The target was SsrA-binding protein from Sutterella.

Target sequence: MALIQNKRARHDYAIEEKYEAGIVLRGWEVKSVRASRAQINLAHIYVREGELFLCNAHMTPADQVCTHETLETNRTRKLLMHKKEIAKLIGKVERAGYTLVPLDLHFTRGRVKLSLALARGKREFEKRADESKKEWKREQERLMKKDARGRHVL

Starting minibinder: MFEVSAFYVDRRGEEQILWMREAADRDELRAYLAEAAEFLSEDFGAKDARVVDSGGDHETWRYTAASGRALYIRWRRL

Predicted starting complex, target first:
């Protein structure tokens, strides 16, 4: 069974609650995960319009990839999770100082799953988390201006 | 050896994989097709299965999700 771990998660964060989400992948990405050709150590979870996305997860194409297109190895990928659960997580991140951290990618009976956690930065990382939220908020405001023309849904 | 996948096609025509396994023989193929169908039924309310493509070494079934979206299960010999 293939398992892609975020080995730095427990080092950098105090893990409090764990959750599981599906993840929408293209066919070559599924093969990459099965071949352990993926890294999520620098990945983060982004909230947009009440949905969760896995950002900056890197997948290295396996053999037999399409030759006519540039493959997006770091593309943002949608997570599949019940709406009520997403709303609970968003509330905790926004009001209680939690961060959502990817833990691992794995397979469960054919499904590609991401384990994720509500976590707090260890003491030295709390200041950086606050500054990152401010920087992320400013970046989100700029991106929302860019994305005013269209939105993507499942 | 066979590949079994469940997927939908997005607005750009690209297949988006929801479920995939590889079967070593026809017995596993049959079991994994049942698992894929159960997955679509449980997670998306998929119904109304029909064959939309078939051959000696491949087959594609189309389902309708509760949302109305077309979902597919395909197997093929590797």
């Amino acid at each position: 069974m293939a398992l892609i771990q975020n080995k730095r998660a427990r080092h950098d964060y105090a893990i409090e609650e764990k959750y599981e989400a599906g993840i929408v992948l293209r066919g070559w990405e599924v093969k990459s995960v099965r071949a352990s050709r993926a890294q999520i150590n620098l990945a983060h979870i982004y909230v947009r319009e009440g949905e969760l996305f896995l950002c900056n997860a890197h997948m290295t194409p396996a053999d037999q990839v399409c030759t006519h297109e540039t493959l997006e190895t770091n593309r943002t990928r949608k997570l599949l999770m019940h709406k009520k659960e997403i709303a609970k997580l968003i509330g905790k991140v926004e009001r209680a100082g939690y961060t959502l951290v990817p833990l691992d990618l794995h397979f469960t009976r054919g499904r590609v799953k991401l384990s994720l956690a509500l976590a707090r930065g260890k003491r030295e990382f709390e200041k950086r988390a606050d500054e990152s939220k401010k920087e992320w908020k400013r970046e989100q405001e700029r991106l929302m201006k860019k994305d005013a023309r269209g939105r993507h849904v499942l | 050896m066979f590949e079994v996948s469940a997927f939908y096609v997005d607005r750009r025509g690209e297949e988006q994989i929801l479920w995939m396994r590889e079967a070593a023989d026809r017995d596993e193929l049959r079991a994994y097709l049942a698992e894929a169908a159960e997955f679509l039924s449980e997670d998306f309310g998929a119904k109304d299965a029909r064959v939309v493509d078939s051959g000696g070494d491949h087959e594609t079934w189309r389902y309708t999700a509760a949302s109305g979206r077309a979902l597919y299960i395909r197997w093929r010999r590797l």

All structures and outcomes were computed, and none was tested by experiment.

## Variant 1: positions 21 and 39

Changing binder arginine 21 to glutamate and phenylalanine 39 to tyrosine looked like a large improvement in predicted binding. The start had no reliable placement. Now Glu21, on strand 2, formed a salt bridge with target Arg34, touched Phe107 and hydrogen-bonded to the Gly110 backbone, while Tyr39, on helix 1, met target Arg111. Reversing the charge plausibly suited this basic patch, though neither edit was isolated. This became the working design.

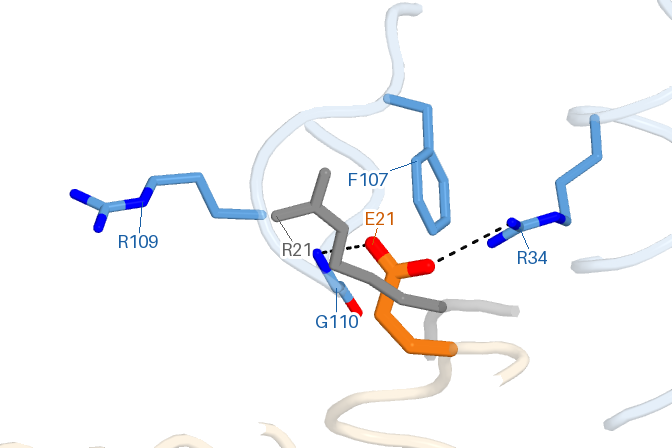
Arginine 21 to glutamate beside target Arg34, Phe107 and Gly110, with the old side chain gray, the new orange and target residues blue. Only one of the repeated predictions is pictured each time, with dashes for its possible hydrogen bonds; the text follows the consensus of the predictions, so the two can differ.

## Variant 2: positions 17 and 44

Isoleucine 17 to leucine with phenylalanine 44 to tyrosine was predicted to bind far more weakly than the working design. Ile17 had paired its backbone with target Leu25 and nestled against Gly27 and Val30; Phe44, on helix 1, had touched target His152 and Leu154. No dependable pose remained, suggesting a strict shape requirement at one or both sites.

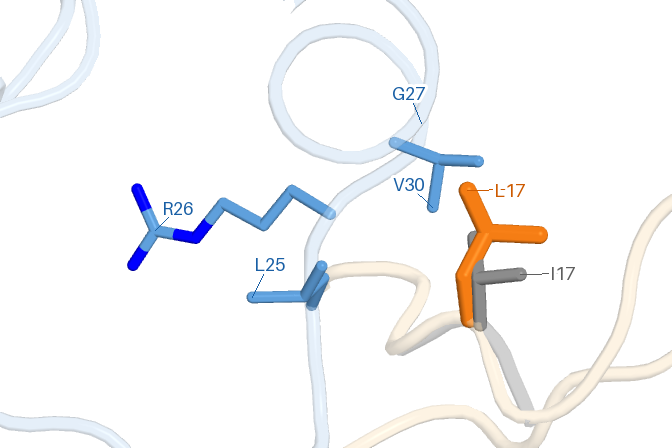
Isoleucine 17 to leucine, overlaid on the earlier pose, near target Leu25 and Val30.

## Variant 3: positions 14 and 35

With glutamate 14 to glutamine and glutamate 35 to lysine, modelled association was disfavored. Position 14 traded its salt bridge with target Arg26 for a hydrogen bond and packing, and position 35 lost its faint contact with target Arg109. Removing acids near arginines probably reduced attraction.

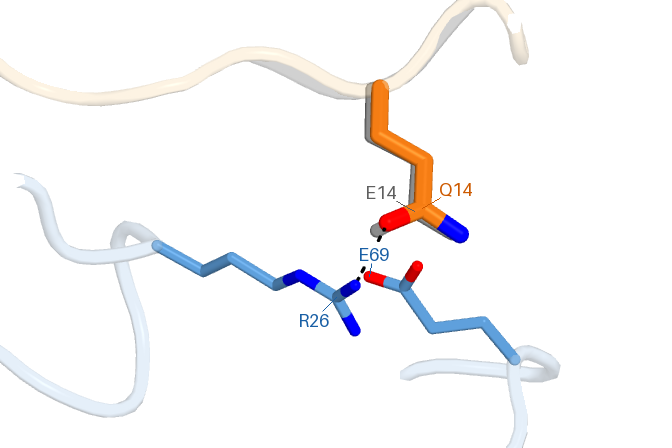
Glutamate 14 to glutamine near target Arg26 and Glu69.

## Variant 4: positions 15 and 66

Glutamate 15 to arginine with alanine 66 to methionine looked like a large step backward in the predictions. Glu15 had only grazed target Leu25 and Arg26, and loop residue Ala66 had no lasting contact. Those contacts did not explain why the placement became uncertain.

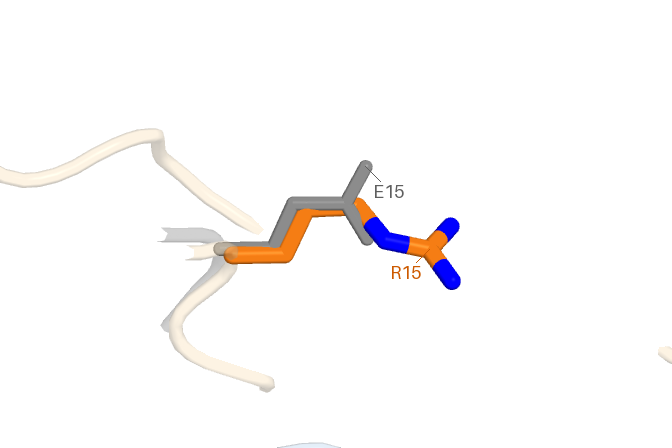
Glutamate 15 to arginine, with no target residue close enough to draw.

## Variant 5: positions 17 and 44

Isoleucine 17 to glutamate with phenylalanine 44 to histidine was expected to weaken binding greatly. The binder no longer docked reliably. Both edits put polar groups where hydrophobic ones had met the target, at Val30 and Leu154 respectively, and burying them was probably costly.

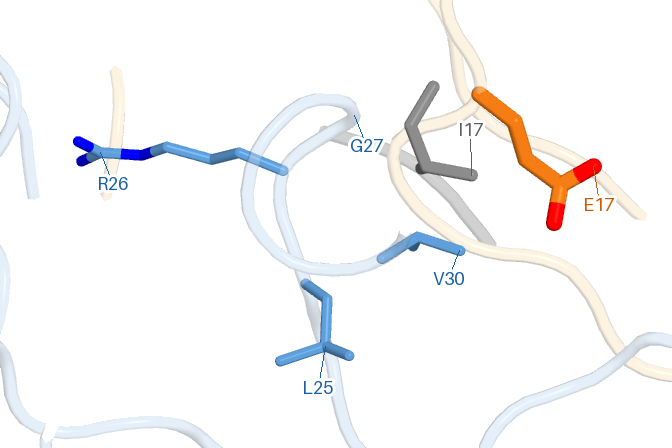
Isoleucine 17 to glutamate near target Leu25, Gly27 and Val30.

## Variant 6: positions 3 and 15

For the binder carrying glutamate 3 to tryptophan and glutamate 15 to aspartate, predicted association was strongly disfavored. No convincing pose emerged. Losing the salt bridge from Glu3, on strand 1, to target Lys31 was a plausible cause, though shortening residue 15 could also have mattered.

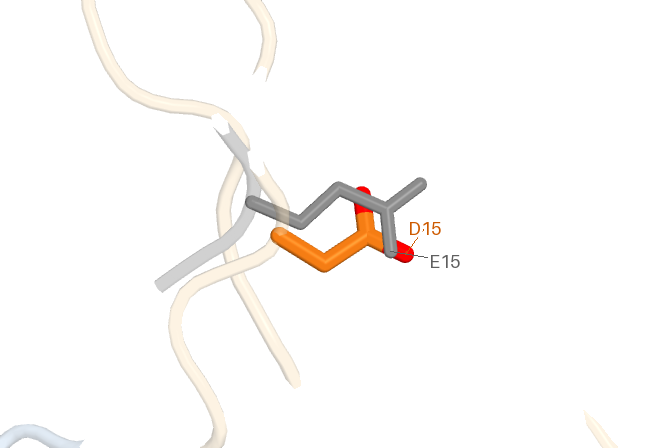
Glutamate 15 to aspartate, with no target residue within drawing range.

## Variant 7: positions 44 and 45

Phenylalanine 44 to asparagine with glycine 45 to tryptophan looked like a major predicted setback. The pose became unreliable. The edits removed the ring that had rested on target His152 and Leu154 and added bulk to the adjoining binder loop; either could have been responsible.

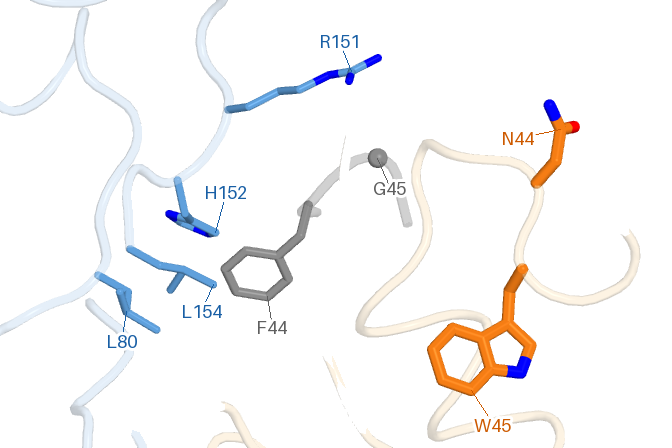
Phenylalanine 44 to asparagine and glycine 45 to tryptophan, overlaid on the earlier pose, near target His152 and Leu154.

## Variant 8: positions 16 and 21

Glutamine 16 to glutamate with glutamate 21 to tyrosine was predicted to make binding far weaker. Gln16 had leaned on target Val24, an unwelcoming neighbor for a charge, and tyrosine could not replace the salt bridge to target Arg34. Either mismatch might explain why no clear pose survived.

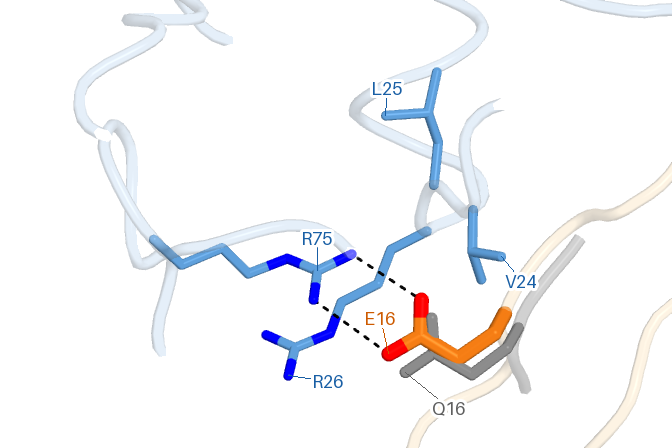
Glutamine 16 to glutamate near target Val24, Arg26 and Arg75.

## Variant 9: position 45

With glycine 45 to proline alone, computed association was strongly disfavored. Gly45 had no persistent target contact, yet the binder lost its defined placement. The loop probably needed a backbone shape that glycine allows and proline forbids.

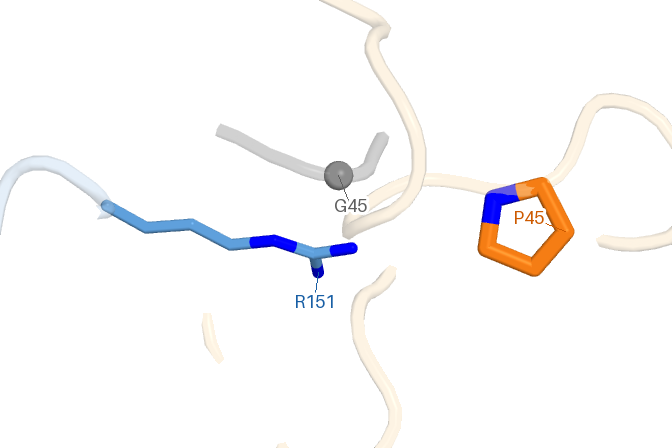
Glycine 45 to proline, overlaid on the earlier pose, near target Arg151.

## Variant 10: position 8

Tyrosine 8 to tryptophan looked like a large step backward in modelled binding. On strand 1, Tyr8 had touched target Val24 and Leu154, whereas Trp8 kept only Leu154. The larger ring apparently fitted poorly beside Val24.

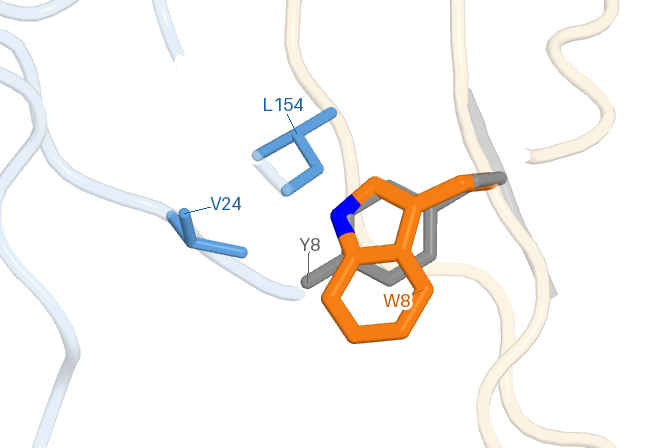
Tyrosine 8 to tryptophan near target Val24 and Leu154.

## Variant 11: position 16

Glutamine 16 to methionine was predicted to strengthen binding. Met16 retained target Val24 and also reached Arg26, where its flexible, nonpolar chain probably suited the arginine's hydrocarbon stem. Binder Arg69 lost a hydrogen bond to the backbone of target Leu154, but the variant still became the working design.

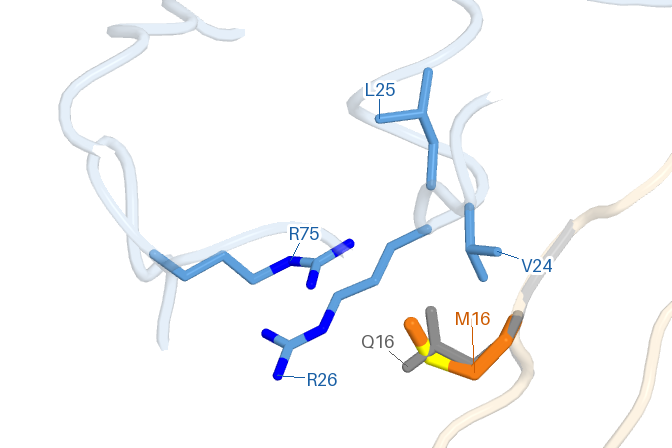
Glutamine 16 to methionine near target Val24 and Arg26.

## Variant 12: positions 14 and 19

With glutamate 14 to tryptophan and tryptophan 19 to tyrosine, predicted association was favored over the working design. Glu14 had by now only brushed target Arg26, whereas Trp14 lay against it, as aromatic rings often do with arginine. Tyr19 kept target Gly110 but gave up Arg111, and binder Arg12 no longer sat near the like-charged target Arg26. Both edits were carried forward, their separate contributions unknown.

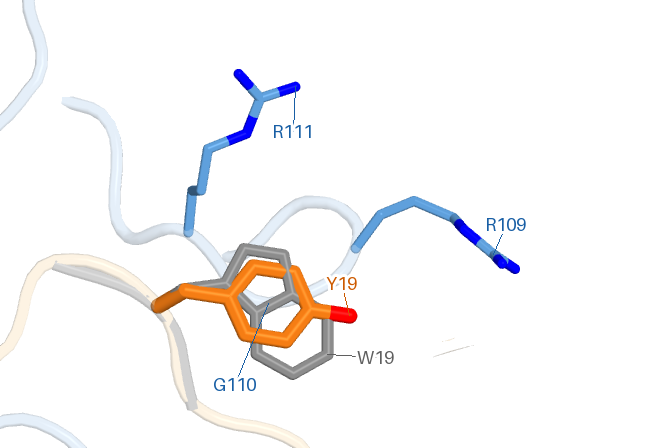
Tryptophan 19 to tyrosine near target Arg109, Gly110 and Arg111.

## Variant 13: positions 14 and 20

Tryptophan 14 to aspartate with methionine 20 to phenylalanine looked like a large predicted loss. Asp14 swapped packing for a salt bridge with target Arg26, and binder Arg12 again approached that positive charge. Phe20 kept target Val30 and added packing with Lys31 and Arg34, but lost the backbone hydrogen bond to Arg34. The new contacts apparently did not compensate.

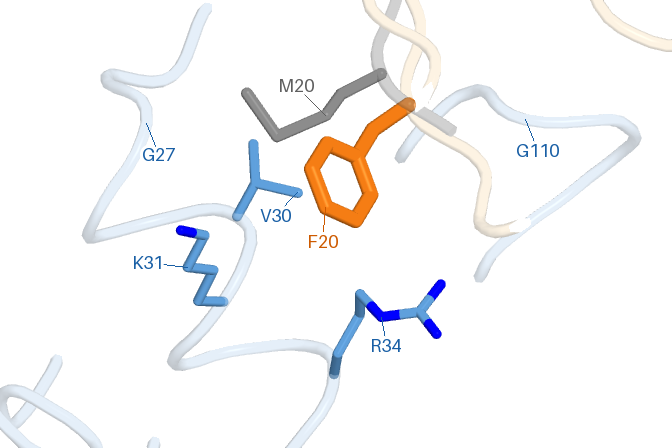
Methionine 20 to phenylalanine near target Val30, Lys31 and Arg34.

## Variant 14: position 8

Tyrosine 8 to arginine was expected to leave binding much weaker. Contact with target Val24 gave way to likely repulsion from Lys78, and binder Glu35 lost a salt bridge with target Arg109. As with tryptophan, losing Val24 probably mattered.

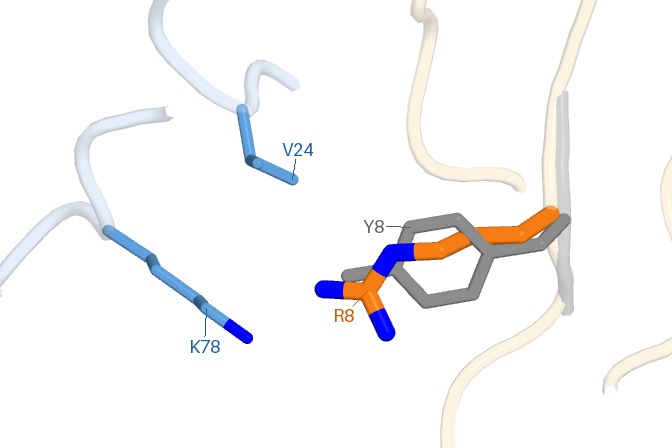
Tyrosine 8 to arginine near target Val24 and Lys78.

## Variant 15: positions 12 and 20

For the binder carrying arginine 12 to aspartate and methionine 20 to phenylalanine, modelled association was disfavored. Loop residue 12 lost its salt bridge with target Glu72, and Phe20 again lacked the hydrogen bond to target Arg34. Ile17 also slipped off target Arg26. These losses seemingly outweighed a new contact between Trp14 and target Trp28.

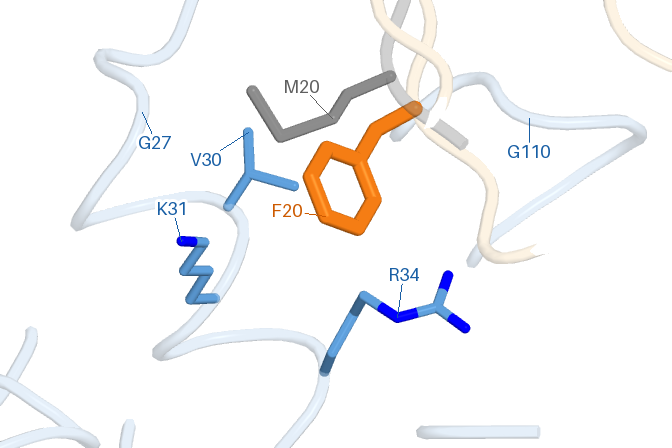
Methionine 20 to phenylalanine beside target Val30, Arg34 and Gly110.

## Variant 16: positions 16 and 20

Methionine 16 to tryptophan with methionine 20 to phenylalanine looked far worse in the predictions. Trp16 spread onto target Leu25 and Arg75, and Glu15 gained a backbone hydrogen bond to target Arg26. However, Ile17 lost packing with target Leu25 and Arg26, and Phe20 again forfeited the hydrogen bond to target Arg34. The added bulk may have unseated strand 2.

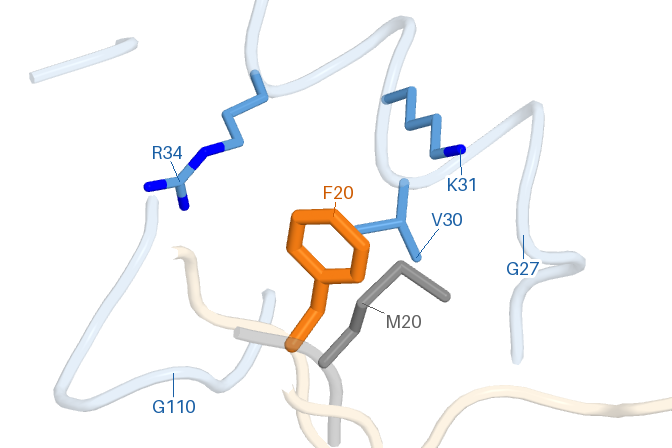
Methionine 20 to phenylalanine with target Gly27, Val30 and Arg34.

## Variant 17: positions 20 and 21

Methionine 20 to histidine with glutamate 21 to tryptophan was predicted to weaken binding sharply. His20 preserved methionine's contacts and added a hydrogen bond to target Arg34. Trp21 rested on target Arg109 and Gly110 without glutamate's salt bridge or hydrogen bond, and Tyr19 shifted from target Gly110 to Arg111. Losing Glu21 seemed the likelier cause, though it was not tested alone.

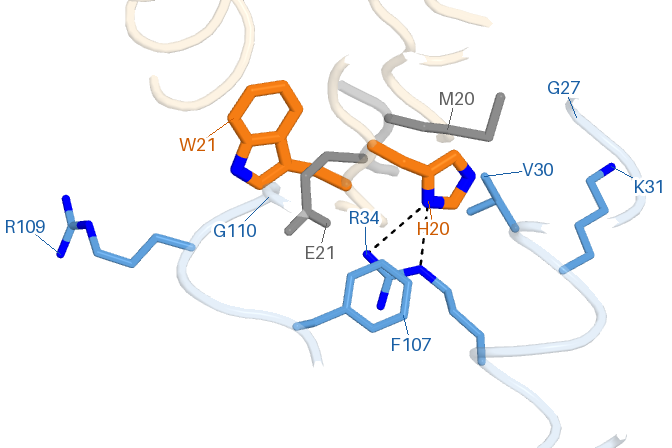
Methionine 20 to histidine and glutamate 21 to tryptophan near target Arg34, Arg109 and Gly110.

## Variant 18: positions 17 and 39

With isoleucine 17 to methionine and tyrosine 39 to phenylalanine, computed association was on par with the working design. Met17 kept the backbone pairing with target Leu25, although its packing narrowed to Val30, and Met20 picked up target Lys31. Phe39 still met target Arg111, suggesting the hydroxyl was dispensable. Neither edit was kept.

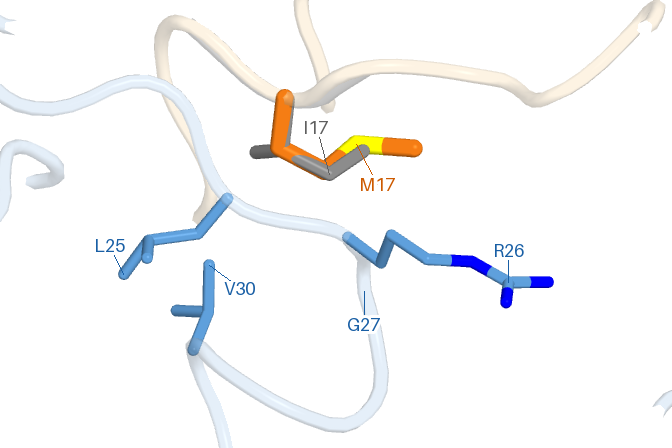
Isoleucine 17 to methionine near target Leu25 and Val30.

## Variant 19: position 76

Arginine 76 to valine honestly looked like a wash for predicted binding. Neither side chain, on strand 5, engaged the target consistently, and the edit was dropped.

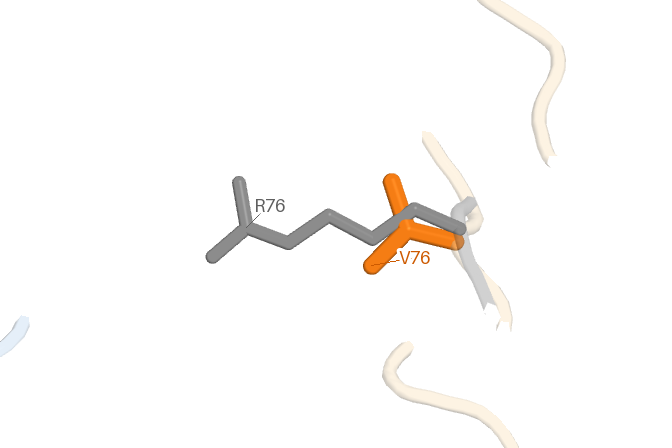
Arginine 76 to valine, with no target residue near enough to show.

## The final design

Variant 12 was the best overall, with a confidently modelled interface and far better predicted binding than the start. It carried Trp14, Met16, Tyr19, Glu21 and Tyr39.

Final sequence: MFEVSAFYVDRRGWEMILYMEEAADRDELRAYLAEAAEYLSEDFGAKDARVVDSGGDHETWRYTAASGRALYIRWRRL

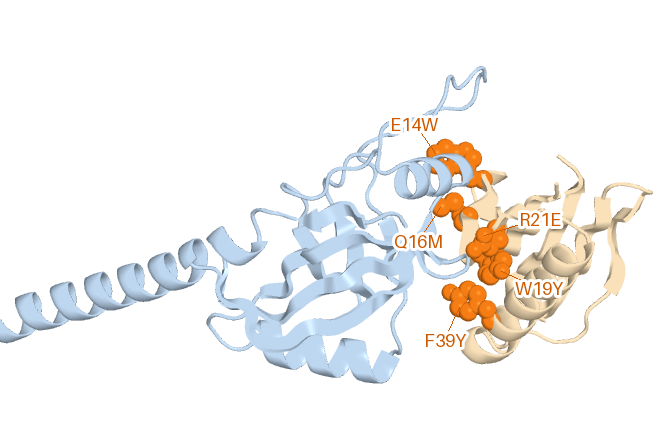
The final complex, with the target pale blue, the binder pale orange and side chains that differ from the start as orange spheres.

The predictions favored a binder whose strand 2 hydrogen-bonded to the target backbone, through position 17 at Leu25 and position 20 at Gly110. Along that strand they favored moderately sized hydrophobic residues at 16, 17 and 20, with Trp14 against target Arg26 and Tyr19 against Gly110. Tyr8 suited target Val24, and either tyrosine or phenylalanine at 39 served for target Arg111. Complementary charges completed the interface: binder Glu21, Glu3, Glu35 and Arg12 faced target Arg34, Lys31, Arg109 and Glu72, respectively.

The clearest things to avoid were tryptophan or arginine at 8 and proline at 45, each tested alone. Paired edits also argued, less directly, against phenylalanine at 20, replacing Glu15 or Phe44, and trading Glu21 for an aromatic residue.